# Tuning a minibinder against a Hymenobacter STAS/SEC14 protein

The target is a STAS/SEC14 domain-containing protein from Hymenobacter, possibly a single domain of it.

Target sequence: MSAASVYFHNSLATVSYHASGYVCLTWSNAAIAEDELRALYTHTLHALTHYRSSKLLTDQRARQPLPVEAQQWIVREWIPAAVRASGYSHCAIVEGVLPETSAPARNVGNALQTSLSFRYFTDPEPAGAWLAEQNGVSPEKLTQHS

Starting binder: SSLMDKIKQFGFERFPDIFKKYGKKSKDGKGYVLKDDADKEAFLKELSALLMFPENFELLKKYLEEN

Predicted complex (target, then binder):
Amino acid sequence: MSAASVYFHNSLATVSYHASGYVCLTWSNAAIAEDELRALYTHTLHALTHYRSSKLLTDQRARQPLPVEAQQWIVREWIPAAVRASGYSHCAIVEGVLPETSAPARNVGNALQTSLSFRYFTDPEPAGAWLAEQNGVSPEKLTQHS
Amino acid sequence: SSLMDKIKQFGFERFPDIFKKYGKKSKDGKGYVLKDDADKEAFLKELSALLMFPENFELLKKYLEEN
Repeated sequence: MSAASVYFHNSLATVSYHASGYVCLTWSNAAIAEDELRALYTHTLHALTHYRSSKLLTDQRARQPLPVEAQQWIVREWIPAAVRASGYSHCAIVEGVLPETSAPARNVGNALQTSLSFRYFTDPEPAGAWLAEQNGVSPEKLTQHS
Repeated sequence: SSLMDKIKQFGFERFPDIFKKYGKKSKDGKGYVLKDDADKEAFLKELSALLMFPENFELLKKYLEEN
């Protein structure tokens, strides 16, 4: 039985909600047009808000490379908006093949650790398990104590 | 130069929006520096998020091997 509810679908991806408490973004291999990308991310933000989820699983094993301009928009505009709207705090990134430089790559990631917690996985099941274990409290620090 | 300095140079070279917002050429012309030290935290947050994209990470790896 599927444990996920579809929220939005276009040529680029399906946005769904997993009963364990995270939004899923499952990419196709379609060519990336900017208007479809912006719509996809807009609906992903709406799903995070609708489900009151701070957690995203992005299964990008099939995804085409994002243009640099799109990456910069996601970082500069979309991520801050998602943090404000739903307390977005955790991202599990599913890549079928991770870079061979896992030790040096981890060192760079650790040196640049931000408030957004992310982790790479090769398969979606362990990614979902990791997200289900997180306490996704809003980074707005609604309570700075217990 | 330190690992962090190399990562910053990569970021300024790779991402036009990062350079436009945060960077300037150093006075000796050999590299790039922050325009304003008060922006350091914001700069590092944006750069770190961009390096979450695997294509950028692969390019950074090659950059570090060559420098």

All the structures and binding outcomes described here are computed, and none has been measured.

## Round 1: F53Q and N56I

What happens when the binder's loop residue Phe53 becomes glutamine and Asn56, in helix 4, becomes isoleucine? The modelled interface deteriorates sharply, so the starting design remains the parent, the best design so far and the base for the next round.

In the parent, Phe53 nestles against the target's Leu66, Gln71 and Ile74, while Asn56 hydrogen bonds to that same Gln71. The mutant cannot be placed reliably on the target. It gives up both an aromatic ring and a hydrogen-bonding amide, and either loss could be responsible.

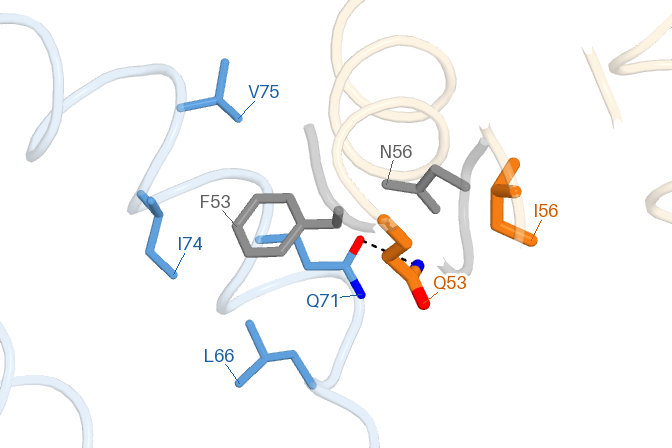
F53Q and N56I beside target Leu66, Gln71, Ile74 and Val75, with old side chains in gray, new ones in orange and target residues in blue. Here and below, any dashes link polar atoms that lie close in one sampled model; the text follows the consensus of the predictions, so the two can differ.

## Round 2: F53L

How does leucine fare at binder position 53, with nothing else changed? Predicted affinity is lower, and the mutation is dropped.

Leucine is hydrophobic too, yet again no dependable binding arrangement emerges. The target patch around Leu66 and Ile74 seems to need the size or flat shape of phenylalanine as well as its nonpolar character.

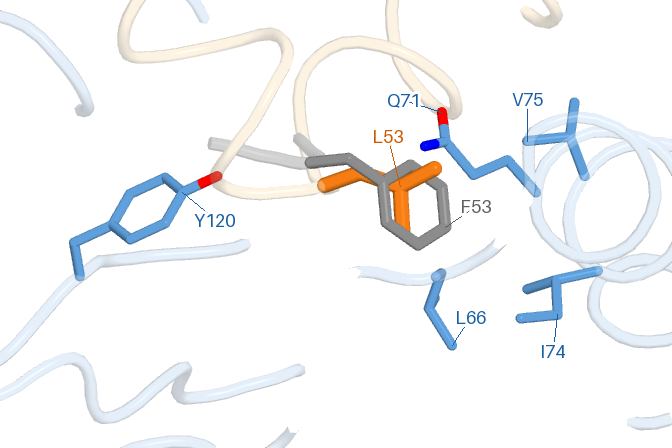
F53L with target Leu66, Gln71, Ile74, Val75 and Tyr120.

## Round 3: E55G

What if the binder's Glu55, early in helix 4, is cut back to glycine? Predicted affinity is about the same, and the parent stays.

Glu55 forms a salt bridge with target Arg63 and hydrogen bonds to target Gln71 and the Leu66 backbone. Glycine keeps none of these. Polar groups must shed water to pair up, so these bonds may earn little more than they cost.

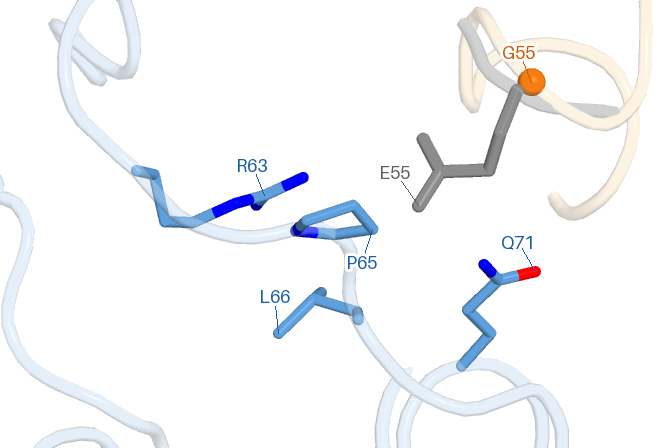
E55G with target Arg63, Pro65, Leu66 and Gln71.

## Round 4: N56L

What does leucine do in place of the binder's Asn56? It is predicted to destabilize the complex, so asparagine is retained.

Leucine is similar in size but cannot make the side-chain hydrogen bond to target Gln71, and the binder's placement becomes uncertain. Compared with round 3, this suggests that two hydrogen bonds to the same target residue can differ in value.

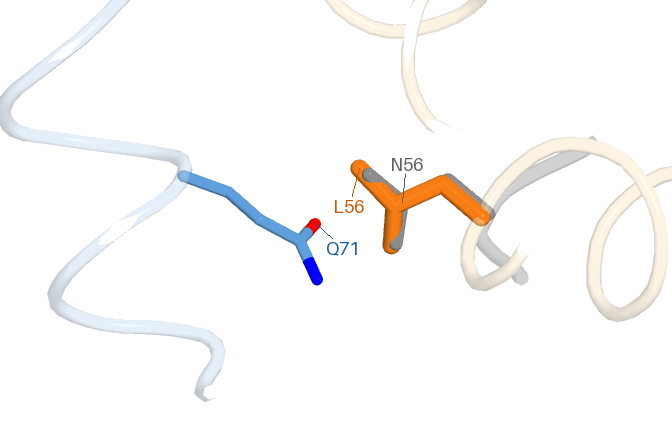
N56L next to target Gln71.

## Round 5: F57Q

How does the complex respond when Phe57, in binder helix 4, becomes glutamine? The modelled interface improves greatly, and this design becomes the parent.

Phe57 lies against target Pro99 and Ala105, and Gln57 keeps the Pro99 contact. Elsewhere, binder Arg14, Leu51 and Phe53 gain contacts with target Val68, Val108 and Val75, respectively, while binder Glu55 loses its bond to target Gln71. One reading is that a slimmer, more flexible side chain lets the rest of the binder settle onto the target's hydrophobic surface.

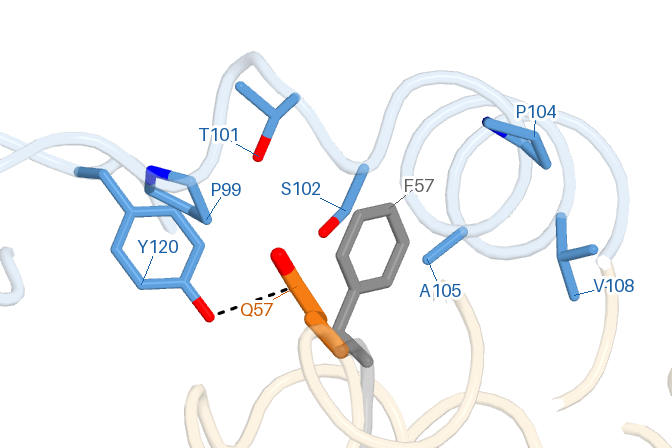
F57Q among target residues including Pro99, Thr101, Ala105 and Tyr120.

## Round 6: L3G

What follows from putting glycine at Leu3, near the start of binder helix 1? Predicted affinity falls, and the parent is unchanged.

Leu3 touches target Pro104, which glycine does not reach. Binder Arg14 also loses target Val68, and binder Phe15 and Asp17 lose a contact and a backbone hydrogen bond, respectively, with target Gln72. Glycine tends to loosen helices, which might explain effects so far along the chain.

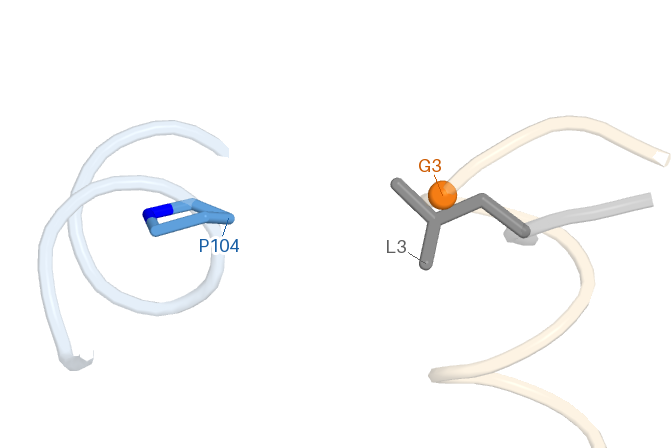
L3G next to target Pro104.

## Round 7: N56T and L64K

What if binder helix 4 takes threonine at Asn56 and lysine at Leu64? The pair is predicted to destabilize the complex severely and is discarded.

Thr56 still hydrogen bonds to target Gln71, but Lys64 gives up leucine's contact with target Pro104. Binder Arg14 and Leu50 lose contacts while Met4 and Met52 gain some. Replacing a nonpolar contact with a charge may be costly, and threonine's branched side chain suits helices poorly, but the two effects cannot be separated here.

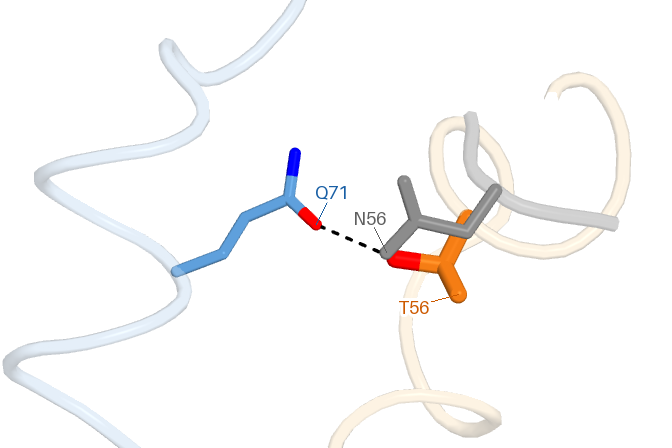
N56T next to target Gln71.

## Round 8: R14Y and Q57N

How does the binder do with tyrosine at Arg14 in helix 1 and asparagine at Gln57? Predicted affinity is much lower, and neither mutation is kept.

Tyr14 lacks arginine's contact with target Val68. Asn57 stays against target Pro99 and adds hydrogen bonds to target Thr101 and Tyr120. Meanwhile, binder Phe15 parts from target Gln72, and binder Asp17 loses its bonds to target Gln72 and Arg76. The losses in that region may outweigh the new hydrogen bonds, though either mutation could be the cause.

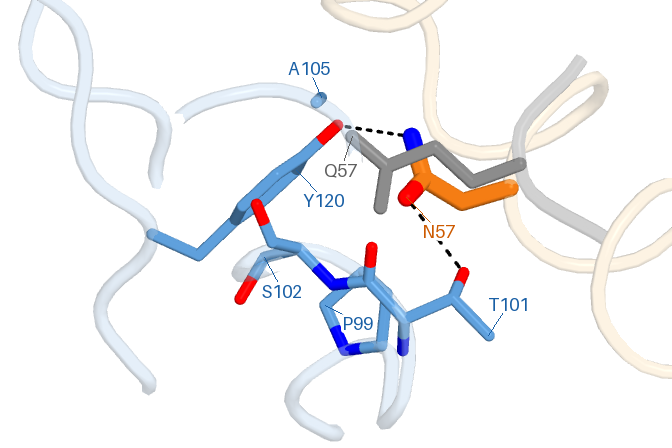
Q57N with target Pro99, Thr101, Ser102, Ala105 and Tyr120.

## Round 9: E55D

What comes of shortening the binder's Glu55 to aspartate? The modelled interface is about as good as before, and the parent keeps glutamate.

Aspartate carries the same charge but only grazes target Pro65, losing the salt bridge to target Arg63 and the bond to the Leu66 backbone. A few contacts elsewhere shift too. As in round 3, the polar bonds at position 55 appear dispensable.

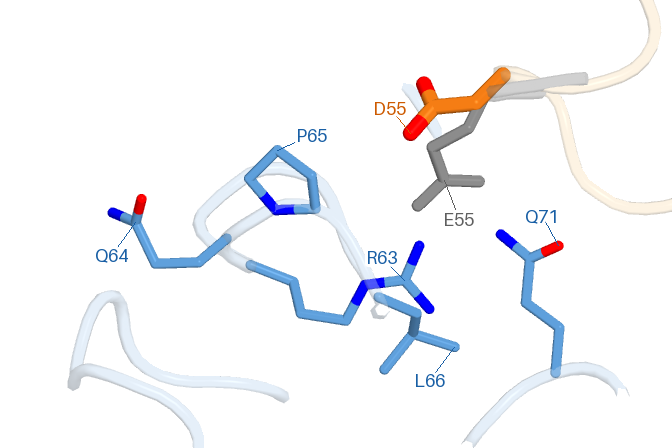
E55D with target Arg63, Gln64, Pro65, Leu66 and Gln71.

## Round 10: K61Q

What is the effect of glutamine at Lys61, farther along binder helix 4? The modelled interface deteriorates, so lysine stays.

Lys61 rests against target Thr101, and Gln61 hydrogen bonds to it instead, while binder Leu64 loses touch with target Pro104. The new bond may not repay that lost packing. Removing a positive charge near the target's Glu100 could also contribute.

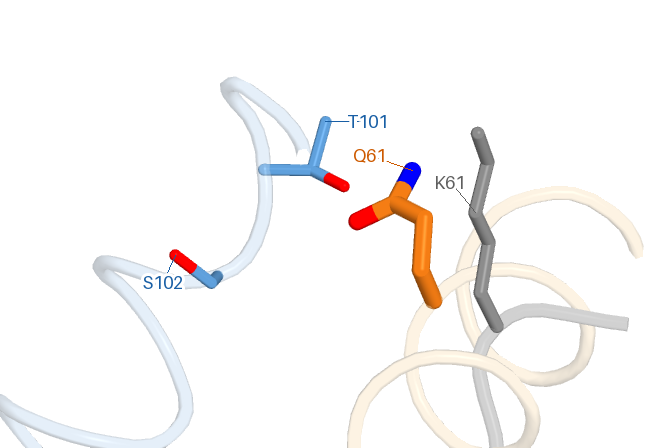
K61Q with target Thr101 and Ser102.

## Round 11: R14S and F53Y

What happens with serine at the binder's Arg14 and tyrosine at its Phe53? Predicted affinity drops steeply, and the parent carries on.

In the parent, Arg14 meets target Val68, and Phe53 sits among target Leu66, Gln71, Ile74 and Val75. The mutant has no trustworthy modelled position. Tyrosine's extra hydroxyl may fit badly in this largely nonpolar patch, although the loss of Arg14 could matter as well.

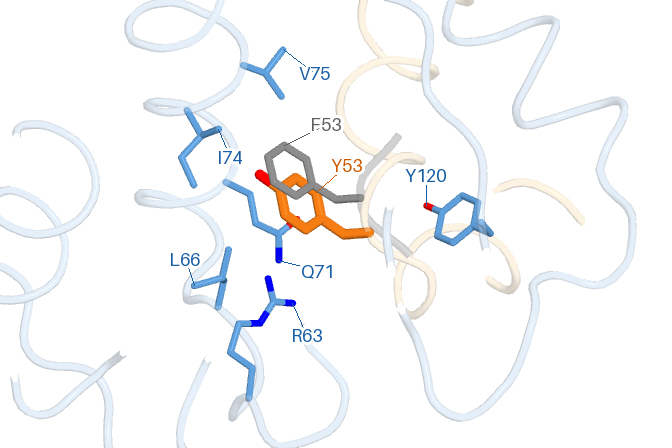
F53Y with target Arg63, Leu66, Gln71, Ile74, Val75 and Tyr120.

## Round 12: G11A and I18F

What if Gly11 in binder helix 1 becomes alanine and Ile18 in helix 2 becomes phenylalanine? Together they are predicted to stabilize the complex, and both join F57Q in the new parent.

Ile18 only brushes target Gln72, whereas Phe18 lies across target Gln72, Val75 and Arg76 and makes a backbone hydrogen bond with Arg76. Binder Met52 gains target Cys91, while binder Arg14, Phe15 and Asp17 each lose an interaction. The ring's broader coverage is a plausible source of the gain. Position 11 has no lasting contact with the target either way, but alanine could help by steadying its helix.

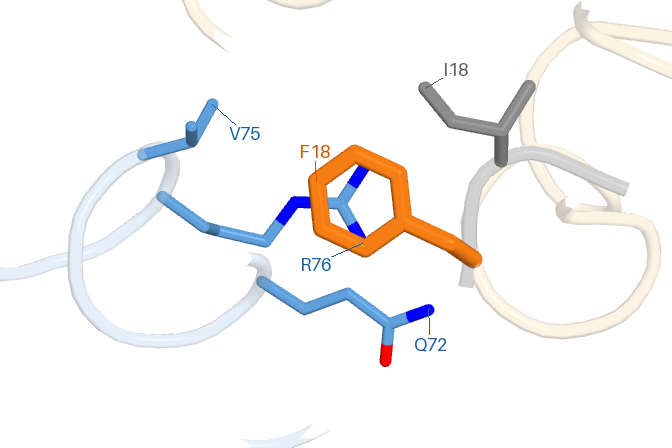
I18F with target Gln72, Val75 and Arg76.

## Round 13: F18I and Q57F

How does the binder fare when Phe18 and Gln57 return to their starting residues? The modelled interface deteriorates markedly, and both reversions are rejected.

Ile18 loses the ring's hold on target Gln72, Val75 and Arg76. Gln57 only skims the target in this parent, while Phe57 presses against target Pro99, Ala105, Phe118 and Tyr120, so fuller contact at one position does not ensure a better design. This mutant is the starting binder plus G11A, which suggests that alanine alone cannot sustain the gains.

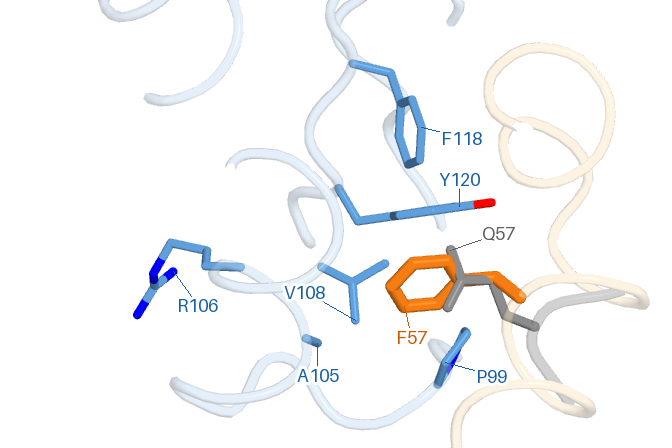
Q57F with target Pro99, Ala105, Arg106, Val108, Phe118 and Tyr120.

## Round 14: I7M and F18Y

What do methionine at Ile7, in binder helix 1, and tyrosine at Phe18 bring? They bring much lower predicted affinity and are left behind.

Met7 keeps the contact with target Val108 and also reaches Pro104. Tyr18 holds on to target Gln72 and Arg76 but loses Val75. The hydroxyl may draw the ring away from that valine, or flexible methionine may pack less firmly than isoleucine. These modest contact changes do not fully explain so large a drop.

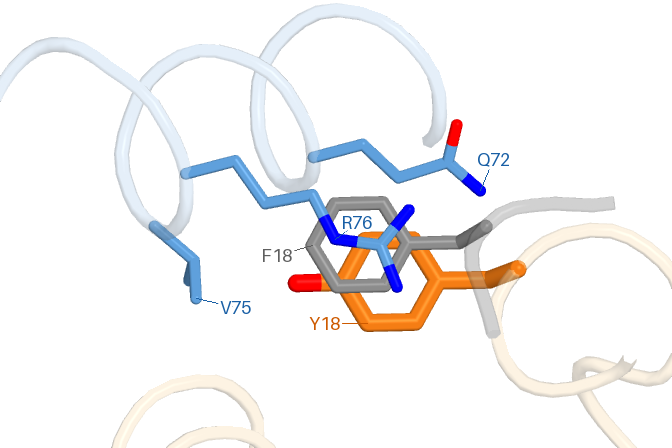
F18Y with target Gln72, Val75 and Arg76.

## Round 15: Q9N

What happens when Gln9, in binder helix 1, is shortened to asparagine? Predicted affinity holds roughly level, and the parent is retained.

Neither side chain engages the target consistently, which is probably why exchanging one amide for another matters so little.

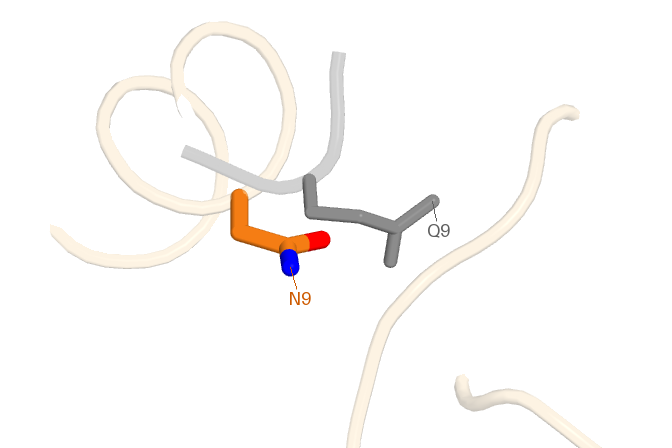
Q9N on the binder, with no target residue near enough to draw.

## Round 16: L50E

How does glutamate do in place of Leu50, in binder helix 3? The mutation is predicted to destabilize the complex greatly, so leucine stays.

Leu50 sits against target Gln71 and Val75, and with glutamate there the binder finds no well-defined position. Burying a carboxylate against valine would strip away its water without offering a countercharge, a likely reason for the result.

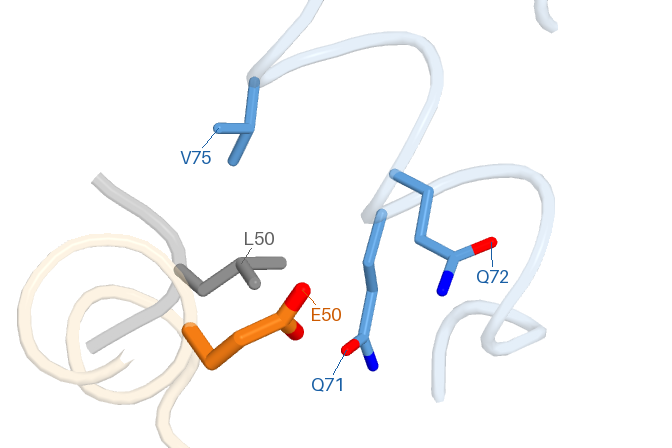
L50E with target Gln71, Gln72 and Val75.

## Round 17: F18I and E46Q

What if the binder's Phe18 returns to isoleucine while Glu46, in helix 3, becomes glutamine? Predicted affinity is far lower, and the parent stands.

Ile18 touches target Gln72 and Arg76 but loses Val75 and the backbone hydrogen bond. Gln46 remains against Val75 but cannot form glutamate's salt bridge with Arg76. Binder Lys21 no longer sits near that arginine's like charge, and binder Gln57 gains a bond to target Thr101, but these apparently do not compensate. Both mutations remove a bond to target Arg76, so neither can take sole blame.

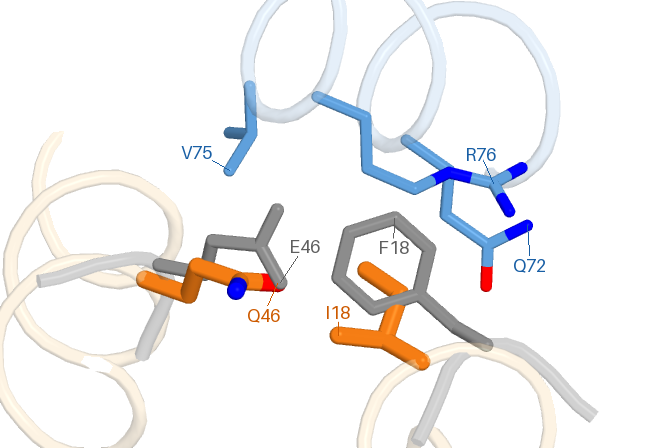
F18I and E46Q with target Gln72, Val75 and Arg76.

## Round 18: K24R

What does arginine do at Lys24, in the binder's first strand? The modelled interface is essentially unchanged, and the mutation is not adopted.

The positive charge is conserved, and neither residue makes a persistent contact with the target.

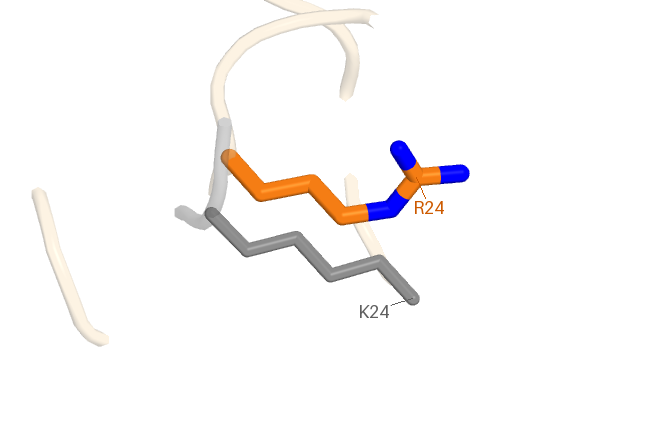
K24R on the binder, with no target residue close enough to show.

## The best design and what the target favors

The best design comes from round 12 and carries G11A, I18F and F57Q. Its predicted affinity is far higher than the starting binder's, and its interface is modelled with confidence.

Final binder: SSLMDKIKQFAFERFPDFFKKYGKKSKDGKGYVLKDDADKEAFLKELSALLMFPENQELLKKYLEEN

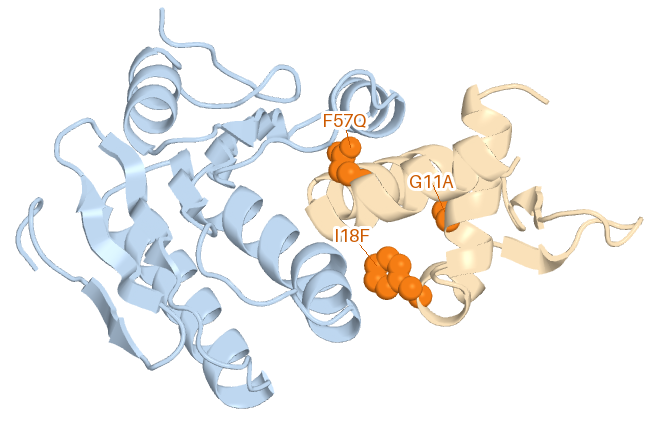
The whole final complex, with the target in pale blue, the binder in pale orange and side chains that differ from the start as orange spheres.

The predictions favor a hydrophobic center over the target helix bearing Gln71, Ile74 and Val75, supplied by the binder's Leu50 and Phe53. Binder Phe18 extends this cover to target Arg76, which pairs with binder Glu46, though both positions are tested only in double mutants. Binder Met4, Ile7 and Met52 add nonpolar contacts with target Leu112, Val108 and the strand surface around Phe118, respectively.

In binder helix 4, the predictions favor asparagine at 56 for its bond to target Gln71, glutamine over phenylalanine at 57, and lysine at 61, which pairs with target Glu100 in the final model. Binder positions 9, 24 and 55 tolerate the substitutions tried. The predictions argue against a negative charge at 50, glycine at 3, a nonpolar residue at 56, and replacing the phenylalanine at 53, even with leucine.